# Shaping a nanobody against a GIY-YIG domain protein

Our target is a GIY-YIG domain-containing protein from Desulfurobacterium.

Target sequence: MNFPESKGTYILVFSLQKRKLIHTRNKSFMLSEGIYSYVGSAFGAGGLKSRLNRHLKKRKKKHWHLDYVSTFRSFKPLVVYCFPEERIECYIADKFEKVFESVPDFGCSDCSCKSHLFLVNSVSEVDKIISNLPFFSFNLGG

Starting nanobody: QVQLQESGGGLVQAGGSLRLSCAASGSDISTGTAGWYRQAPGKQREFVAISRNGATNYAGSVKGRFTISRDNAKNTVYLQMNSLEPEDTAVYYCNVQLNFIQYWGQGTQVTVSA

This is the structural model for those sequences.
């Protein structure tokens, strides 16, 4: 996928078509089926393009919490939002926390947010919450 | 469907200014995301500016010197470039995303001499 090569913040919206129990090295998560929004950042070497293309791979060594989810066959990516050269992952996560049910402690070990993974009602609800921000969007399916 | 044509590039001395234009035809782009990217010889294309729904952001290297704007009546996106430096020398590309489809112009050369 031809995501921006720049650094920045992203939102990955996906469906999980079956309930899954996730065992990472340190934590367990129970994910019901539904539509989820994951908020992340890519300020490392590969930027948004490298990070997002990695999240779309089914076969990979598991490093991020999301890797334990994105490798399931029932994981179906829907939309990506990209915010070039913006560090707003916690700003977005705080907005989502007010509206959506969150998966506590998911993807936020290096910040003060309660979670970076949210159970959402639809892609359109995510779009509405971020509508005043400058972003590119990418349809992945669905 | 959407065709983008950049203009306004050229040769300018360091400290000078240029205004780039990106005229769109085929569809109204007022509801889309507009951006400017640049590519210097031997380098990867890099982000310069983004505009969507009245919100803007810029690459750190151009913040405070460059301004993206739109004239929806003319279906046109602009990049005002002030205080130009030799490191700003590149081909500048307009980009518009409308309904998840990205459109690109052919680019316009900006050359900043010392």
């Amino acid at each position: 996928m031809n995501f921006p090569e720049s650094k920045g913040t992203y939102i990955l919206v996906f469906s999980l078509q079956k309930r899954k129990l996730i065992h990472t090295r340190n934590k367990s998560f129970m994910l019901s089926e539904g539509i989820y929004s994951y908020v992340g950042s890519a300020f490392g070497a590969g930027g948004l393009k490298s990070r997002l293309n990695r999240h779309l791979k089914k076969r990979k060594k598991k490093h991020w919490h999301l890797d334990y989810v994105s490798t399931f066959r029932s994981f179906k990516p829907l939309v990506v939002y990209c915010f070039p050269e913006e560090r707003i992952e916690c700003y977005i996560a705080d907005k989502f926390e007010k509206v959506f049910e969150s998966v506590p402690d998911f993807g936020c070990s290096d910040c003060s947010c309660k979670s970076h993974l949210f159970l959402v009602n639809s892609v359109s609800e995510v779009d509405k919450i971020i509508s005043n921000l400058p972003f590119f969007s990418f349809n992945l399916g669905g | 469907q959407v065709q983008l044509q950049e203009s306004g590039g050229g040769l300018v001395q360091a400290g000078g200014s240029l205004r780039l234009s990106c005229a769109a035809s085929g569809s109204d782009i007022s509801t889309g995301t507009a951006g400017w990217y640049r590519q210097a010889p031997g380098k990867q294309r890099e982000f310069v500016a983004i505009s969507r729904n009245g919100a803007t952001n810029y690459a750190g290297s151009v913040k405070g010197r460059f301004t993206i704007s739109r004239d929806n009546a003319k279906n046109t996106v602009y990049l005002q470039m002030n205080s130009l430096e030799p490191e700003d020398t590149a081909v500048y590309y307009c980009n518009v995303q409308l309904n998840f489809i990205q459109y690109w112009g052919q680019g316009t050369q900006v050359t900043v001499s010392a």

Every structure and binding effect here is computed, and would need checking at the bench.

## CDR2 and the acidic loop

Let's begin with p.Asn57Lys, numbering sequentially along each chain. The binder's Asn57, in CDR2, hydrogen-bonds to the backbone of target Pro84 and Glu85 and rests against Glu86.

This mutant ranks far lower than the start, which remains our parent sequence. No reliable binding arrangement emerges. Lysine may look attractive beside glutamates, but it probably cannot replace the backbone bonds of a short amide.

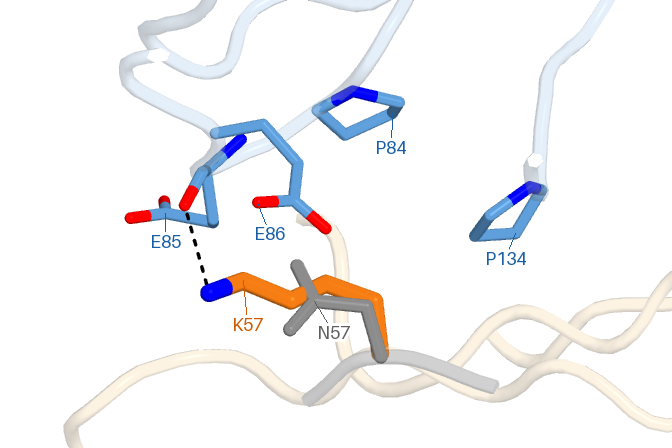
Here is p.Asn57Lys, with the old side chain gray, the new one orange, and target Pro84, Glu85, Glu86 and Pro134 blue. These views use one predicted model apiece and draw its polar contacts as dashes; the description keeps to bonds found in a majority of the models.

What about p.Asn57Thr, which offers that same loop a small hydroxyl?

It is predicted to impair binding. Threonine touches and hydrogen-bonds to target Glu86, but the backbone bonds to Pro84 and Glu85 disappear, apparently a poor exchange.

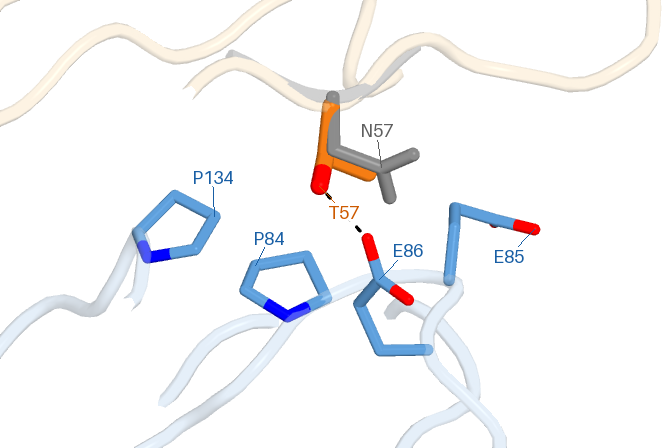
We see p.Asn57Thr beside target Pro84, Glu85, Glu86 and Pro134.

## CDR3 and CDR2 together

Now take p.Tyr58Glu, p.Phe100Arg and p.Ile101Val together. The binder's Tyr58 grazes target Glu85. In CDR3, Phe100 lies along target strand residues Ser137, Phe138 and Asn139, while Ile101 has no lasting contact.

The combination ranks higher and becomes the parent sequence. Arg100 keeps the strand contacts, reaches target Val79, hydrogen-bonds to Tyr81, Ser137 and Asn139, and forms a salt bridge with Asp127. The binder's Arg52 also gains a bond to the backbone of target Leu133. Since neither Glu58 nor Val101 engages the target, arginine is the likeliest contributor, though this mutant cannot separate the three.

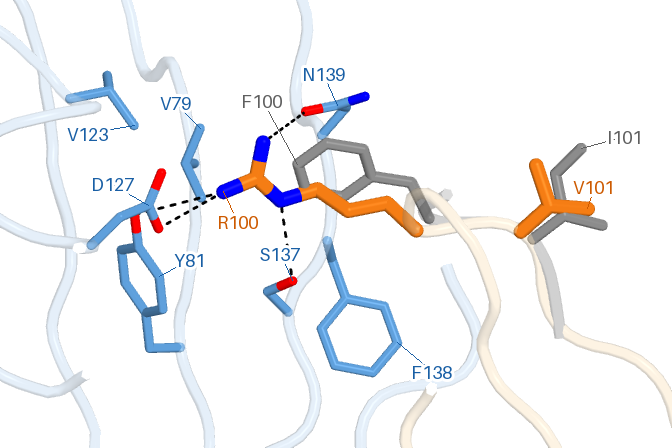
The mutations p.Phe100Arg and p.Ile101Val appear with target Val79, Tyr81, Asp127 and Ser137 through Asn139.

Next come p.Ala55Arg, p.Asn57Arg and p.Arg100Tyr. The binder's Ala55, in CDR2, touches target Pro134, Asn57 holds the acidic loop's backbone, and Arg100 makes the network we just met.

The result is a predicted loss. Arg55 meets target Asn132 and Pro134, bonding to the former's backbone, and Arg57 forms a salt bridge with Glu86. But Tyr100 merely touches target Ser137 and Asn139, and the binder's Arg52 and Gly60 lose their hydrogen bonds across the interface. The new contacts seem not to repay the missing ones.

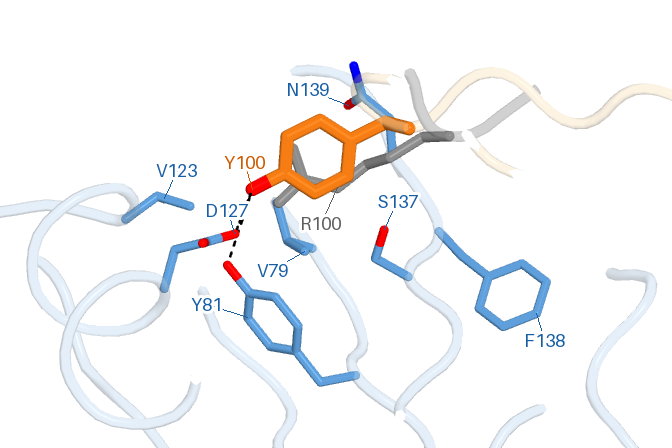
This view shows p.Arg100Tyr among target Tyr81, Asp127, Ser137 and Asn139.

## Around the target's Phe136

Moving to CDR1, p.Gly35Asp replaces a glycine that just brushes target Phe136.

We get a large predicted loss, with no dependable placement of the nanobody. Aspartate probably brings both crowding and an unpaired charge next to the aromatic ring.

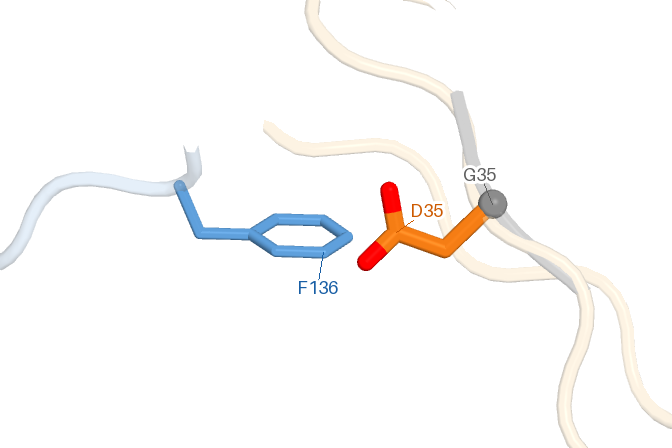
Overlaid on the parent's pose, p.Gly35Asp sits beside target Phe136.

Consider p.Thr33Ser, p.Asn57Tyr and p.Arg100Glu. The binder's Thr33, in CDR1, bonds to the backbone of target Phe135 and leans on Phe136. Asn57 holds the acidic loop, and Arg100 pairs with target Asp127.

This mutant is predicted to bind far more weakly, and its position on the target is uncertain. Repulsion between Glu100 and target Asp127 is plausible, but either of the other mutations could also be responsible.

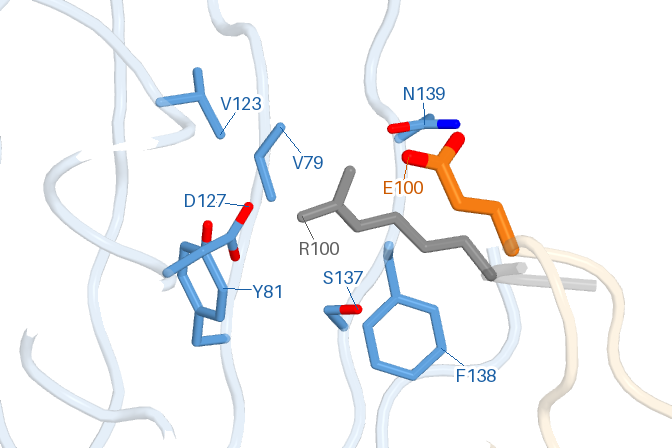
Here p.Arg100Glu is laid onto the parent's pose, near target Tyr81, Asp127 and Asn139.

Another combination is p.Thr33Asn, p.Arg52Gln and p.Gln97Thr. Each original residue bonds to target backbone: Thr33 at Phe135, CDR2's Arg52 at Ser131 and Leu133, and CDR3's Gln97 at Ser137. Together they also cover target Pro134 through Phe136.

It ranks far lower. The nanobody docks differently, with Asn33 skimming target Pro84 and Glu85, Gln52 against Phe136, and Thr97 lacking a steady partner. Those backbone bonds may collectively hold the binder in register.

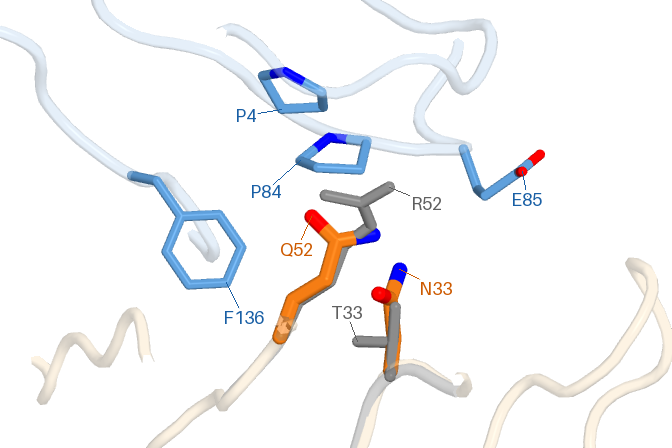
With the parent binder laid onto the mutant's pose, p.Arg52Gln and p.Thr33Asn appear alongside target Pro4, Pro84, Glu85 and Phe136.

How about p.Thr33Phe, p.Gln97Trp and p.Arg100Thr? The binder's Thr33 and Gln97 touch target Phe136 and bond to the backbone on either side, while Arg100 reaches Tyr81 and Asp127.

These mutations are predicted to impair binding severely, leaving no convincing complex. The large rings may not fit around target Phe136, and threonine cannot make a salt bridge, but we cannot apportion the blame.

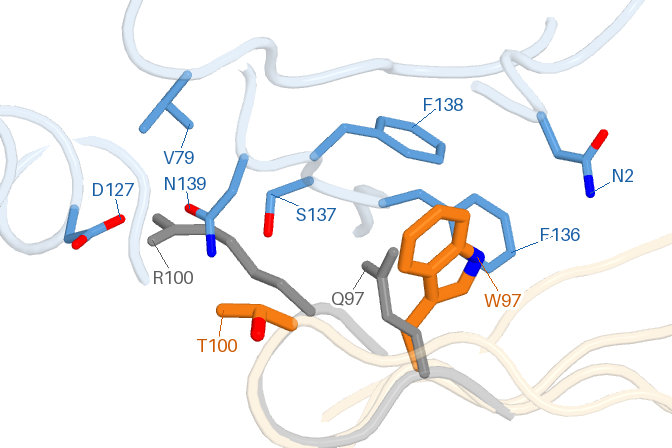
On the parent's pose, p.Arg100Thr and p.Gln97Trp are drawn with target Val79, Asp127 and Phe136 through Asn139.

Then we have p.Thr33Arg, p.Gly35Met and p.Ala59Arg. The binder's Thr33 engages target Phe135 and Phe136, whereas Gly35 and CDR2's Ala59 only graze Phe136 and Glu85, respectively.

The predicted loss is large, and there is no trustworthy structure to explain it. My guess is that the long side chains at 33 and 35 crowd target Phe136.

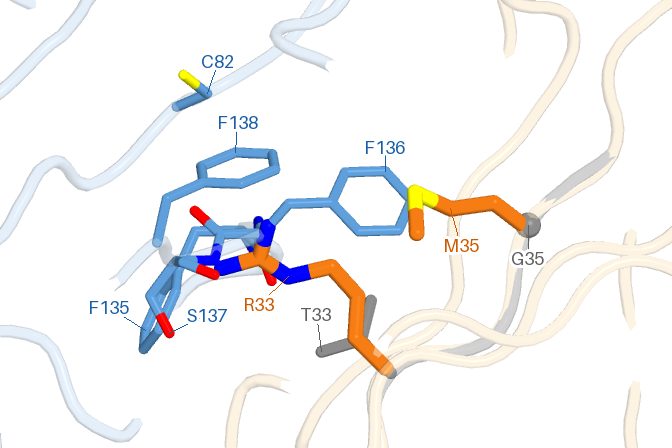
We see p.Thr33Arg and p.Gly35Met on the parent's pose, with target Cys82 and Phe135 through Phe138.

## The hydrophobic center and its rim

Back in CDR2, p.Ile50Val shortens a side chain that touches target Pro84, Pro134, Phe135 and Phe136.

This mutant is predicted to bind more tightly, so we carry it forward. Valine retains only target Pro134 and Phe136. Elsewhere, the binder's Gln102 picks up target Phe138, Arg52 lets go of Leu133 and Pro134, and Asn57 loses its bond to Glu85. A smaller hydrophobic group may seat more comfortably, but the contacts alone do not explain the gain.

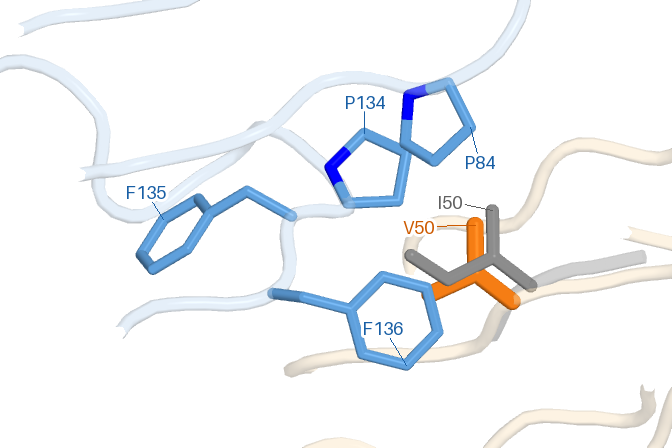
Target Pro84, Pro134, Phe135 and Phe136 surround p.Ile50Val.

Now p.Arg100Tyr comes on its own. In the parent sequence, Arg100 lies against target Val79 and Ser137 through Asn139, hydrogen-bonds to Tyr81 and Ser137, and pairs with Asp127.

Tyrosine ranks lower. It preserves the packing but loses the hydrogen bonds and salt bridge, suggesting that this site rewards polar chemistry as well as coverage.

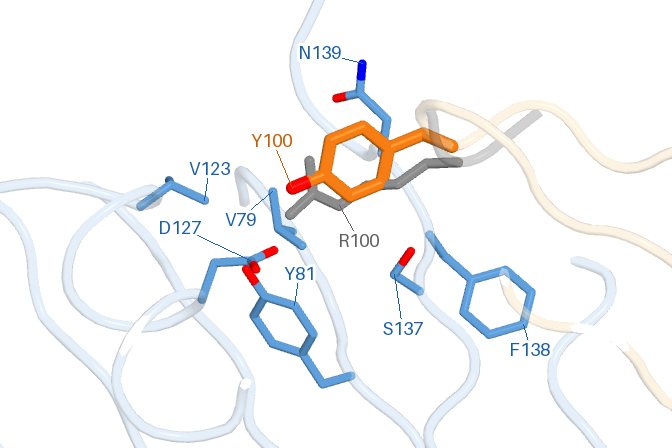
Here p.Arg100Tyr faces target Val79, Tyr81, Asp127 and Ser137 through Asn139.

Further along CDR3, p.Gln102Ser trims the glutamine resting on target Phe138.

That is a predicted gain, and the mutant becomes our parent sequence. Ser102 has no persistent contact with the target, so the reason is unclear. Perhaps holding a flexible glutamine in place costs more than its contact returns.

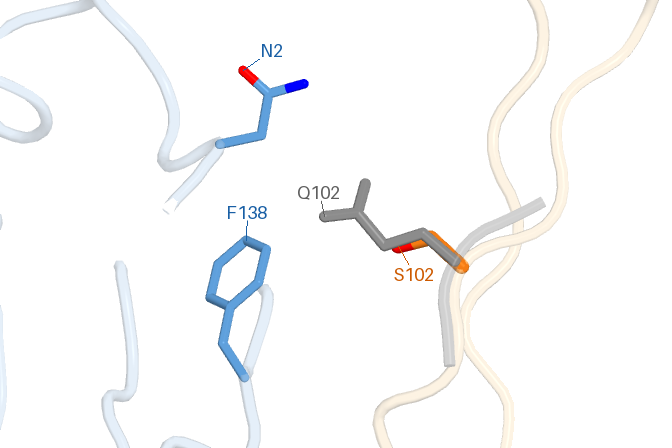
The mutation p.Gln102Ser appears with target Asn2 and Phe138.

With p.Arg100Lys, we keep the positive charge where arginine pairs with target Asp127 and hydrogen-bonds to Tyr81.

The mutant is predicted to bind more weakly. Lysine keeps the salt bridge and touches target Val79, Tyr81, Ser137 and Asn139, but loses the Tyr81 hydrogen bond and the Phe138 contact. Arginine's flat guanidinium group seems to offer something beyond charge.

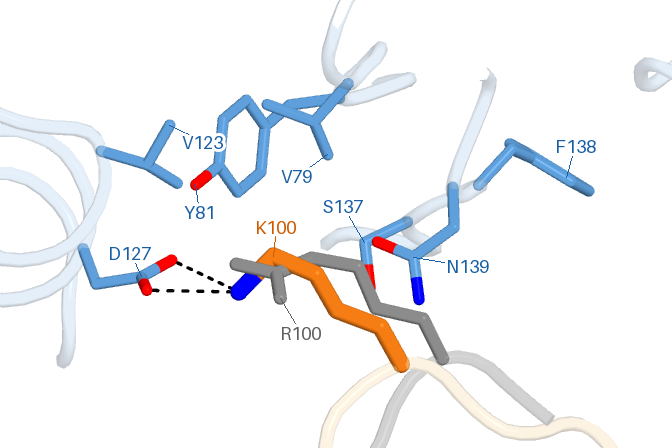
This view places p.Arg100Lys among target Val79, Tyr81, Asp127 and Phe138.

Next, p.Val50Asp changes the valine sitting against target Pro134 and Phe136.

It ranks far lower, with no well-defined docking. Aspartate is close to valine in size, so the likely cost is burying a charge against nonpolar rings.

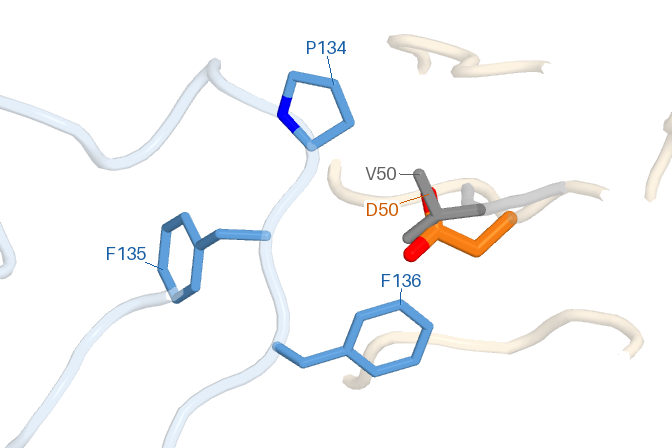
Laid onto the parent's pose, p.Val50Asp faces target Pro134, Phe135 and Phe136.

Nearby, p.Ala55Leu enlarges an alanine that now touches target Leu133 and Pro134.

Leucine is predicted to impair binding, so the parent sequence stands. It keeps those contacts and adds target Asn132, while the binder's Arg52 regains its Leu133 bond and Pro134 contact. Nothing in these additions explains the loss.

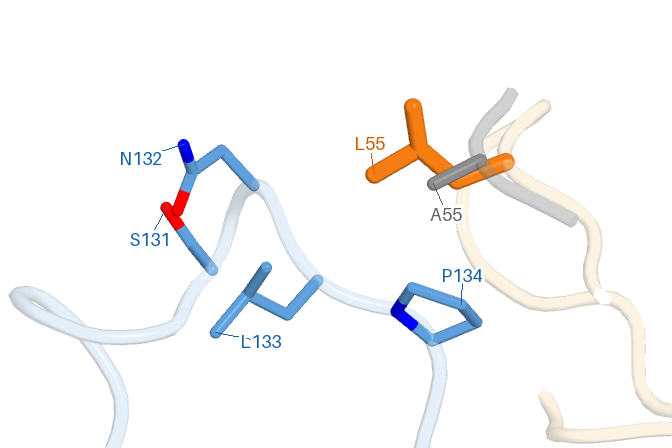
Here is p.Ala55Leu beside target Ser131, Asn132, Leu133 and Pro134.

## The whole interface

Our best design carries p.Ile50Val, p.Tyr58Glu, p.Phe100Arg, p.Ile101Val and p.Gln102Ser. It ranks far higher than the start, and its interface is confidently predicted.

Its sequence: QVQLQESGGGLVQAGGSLRLSCAASGSDISTGTAGWYRQAPGKQREFVAVSRNGATNEAGSVKGRFTISRDNAKNTVYLQMNSLEPEDTAVYYCNVQLNRVSYWGQGTQVTVSA

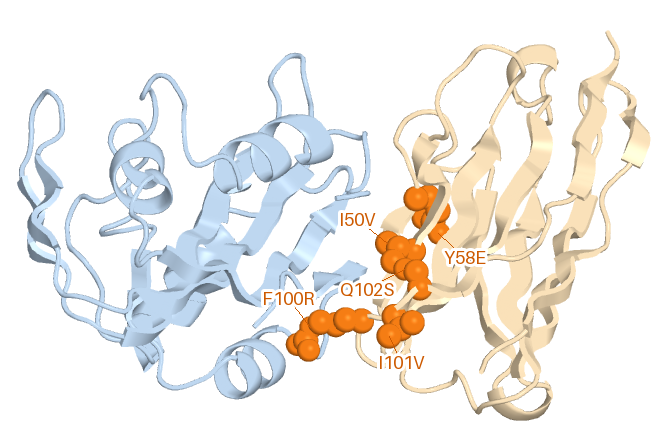
The whole complex shows the target in pale blue and the binder in pale orange, with side chains that differ from the start as orange spheres.

So what does this target want? The predictions favor a close, uncharged surface around its Phe136, supplied by the binder's Thr33, Val50 and Gln97 and the framework aromatics Tyr37 and Phe47. Position 50 does best with a compact hydrophobic side chain, and nothing tried improves on Gly35 or Ala55.

Around that center, they favor hydrogen bonds to the target's backbone from the binder's Thr33, Arg52, Asn53, Asn57 and Gln97, although only Asn57 is tested alone. At binder position 100 they favor arginine, which combines packing with a bond to target Tyr81 and a salt bridge to Asp127. At 102, a small serine is preferred to glutamine.

The predictions argue against aspartate beside target Phe136, against trading backbone bonds for an appealing charge match and, more tentatively, against bulky residues around the center. They also caution against chasing extra contacts, because at binder positions 50, 55 and 102 the favored side chain is one that touches less.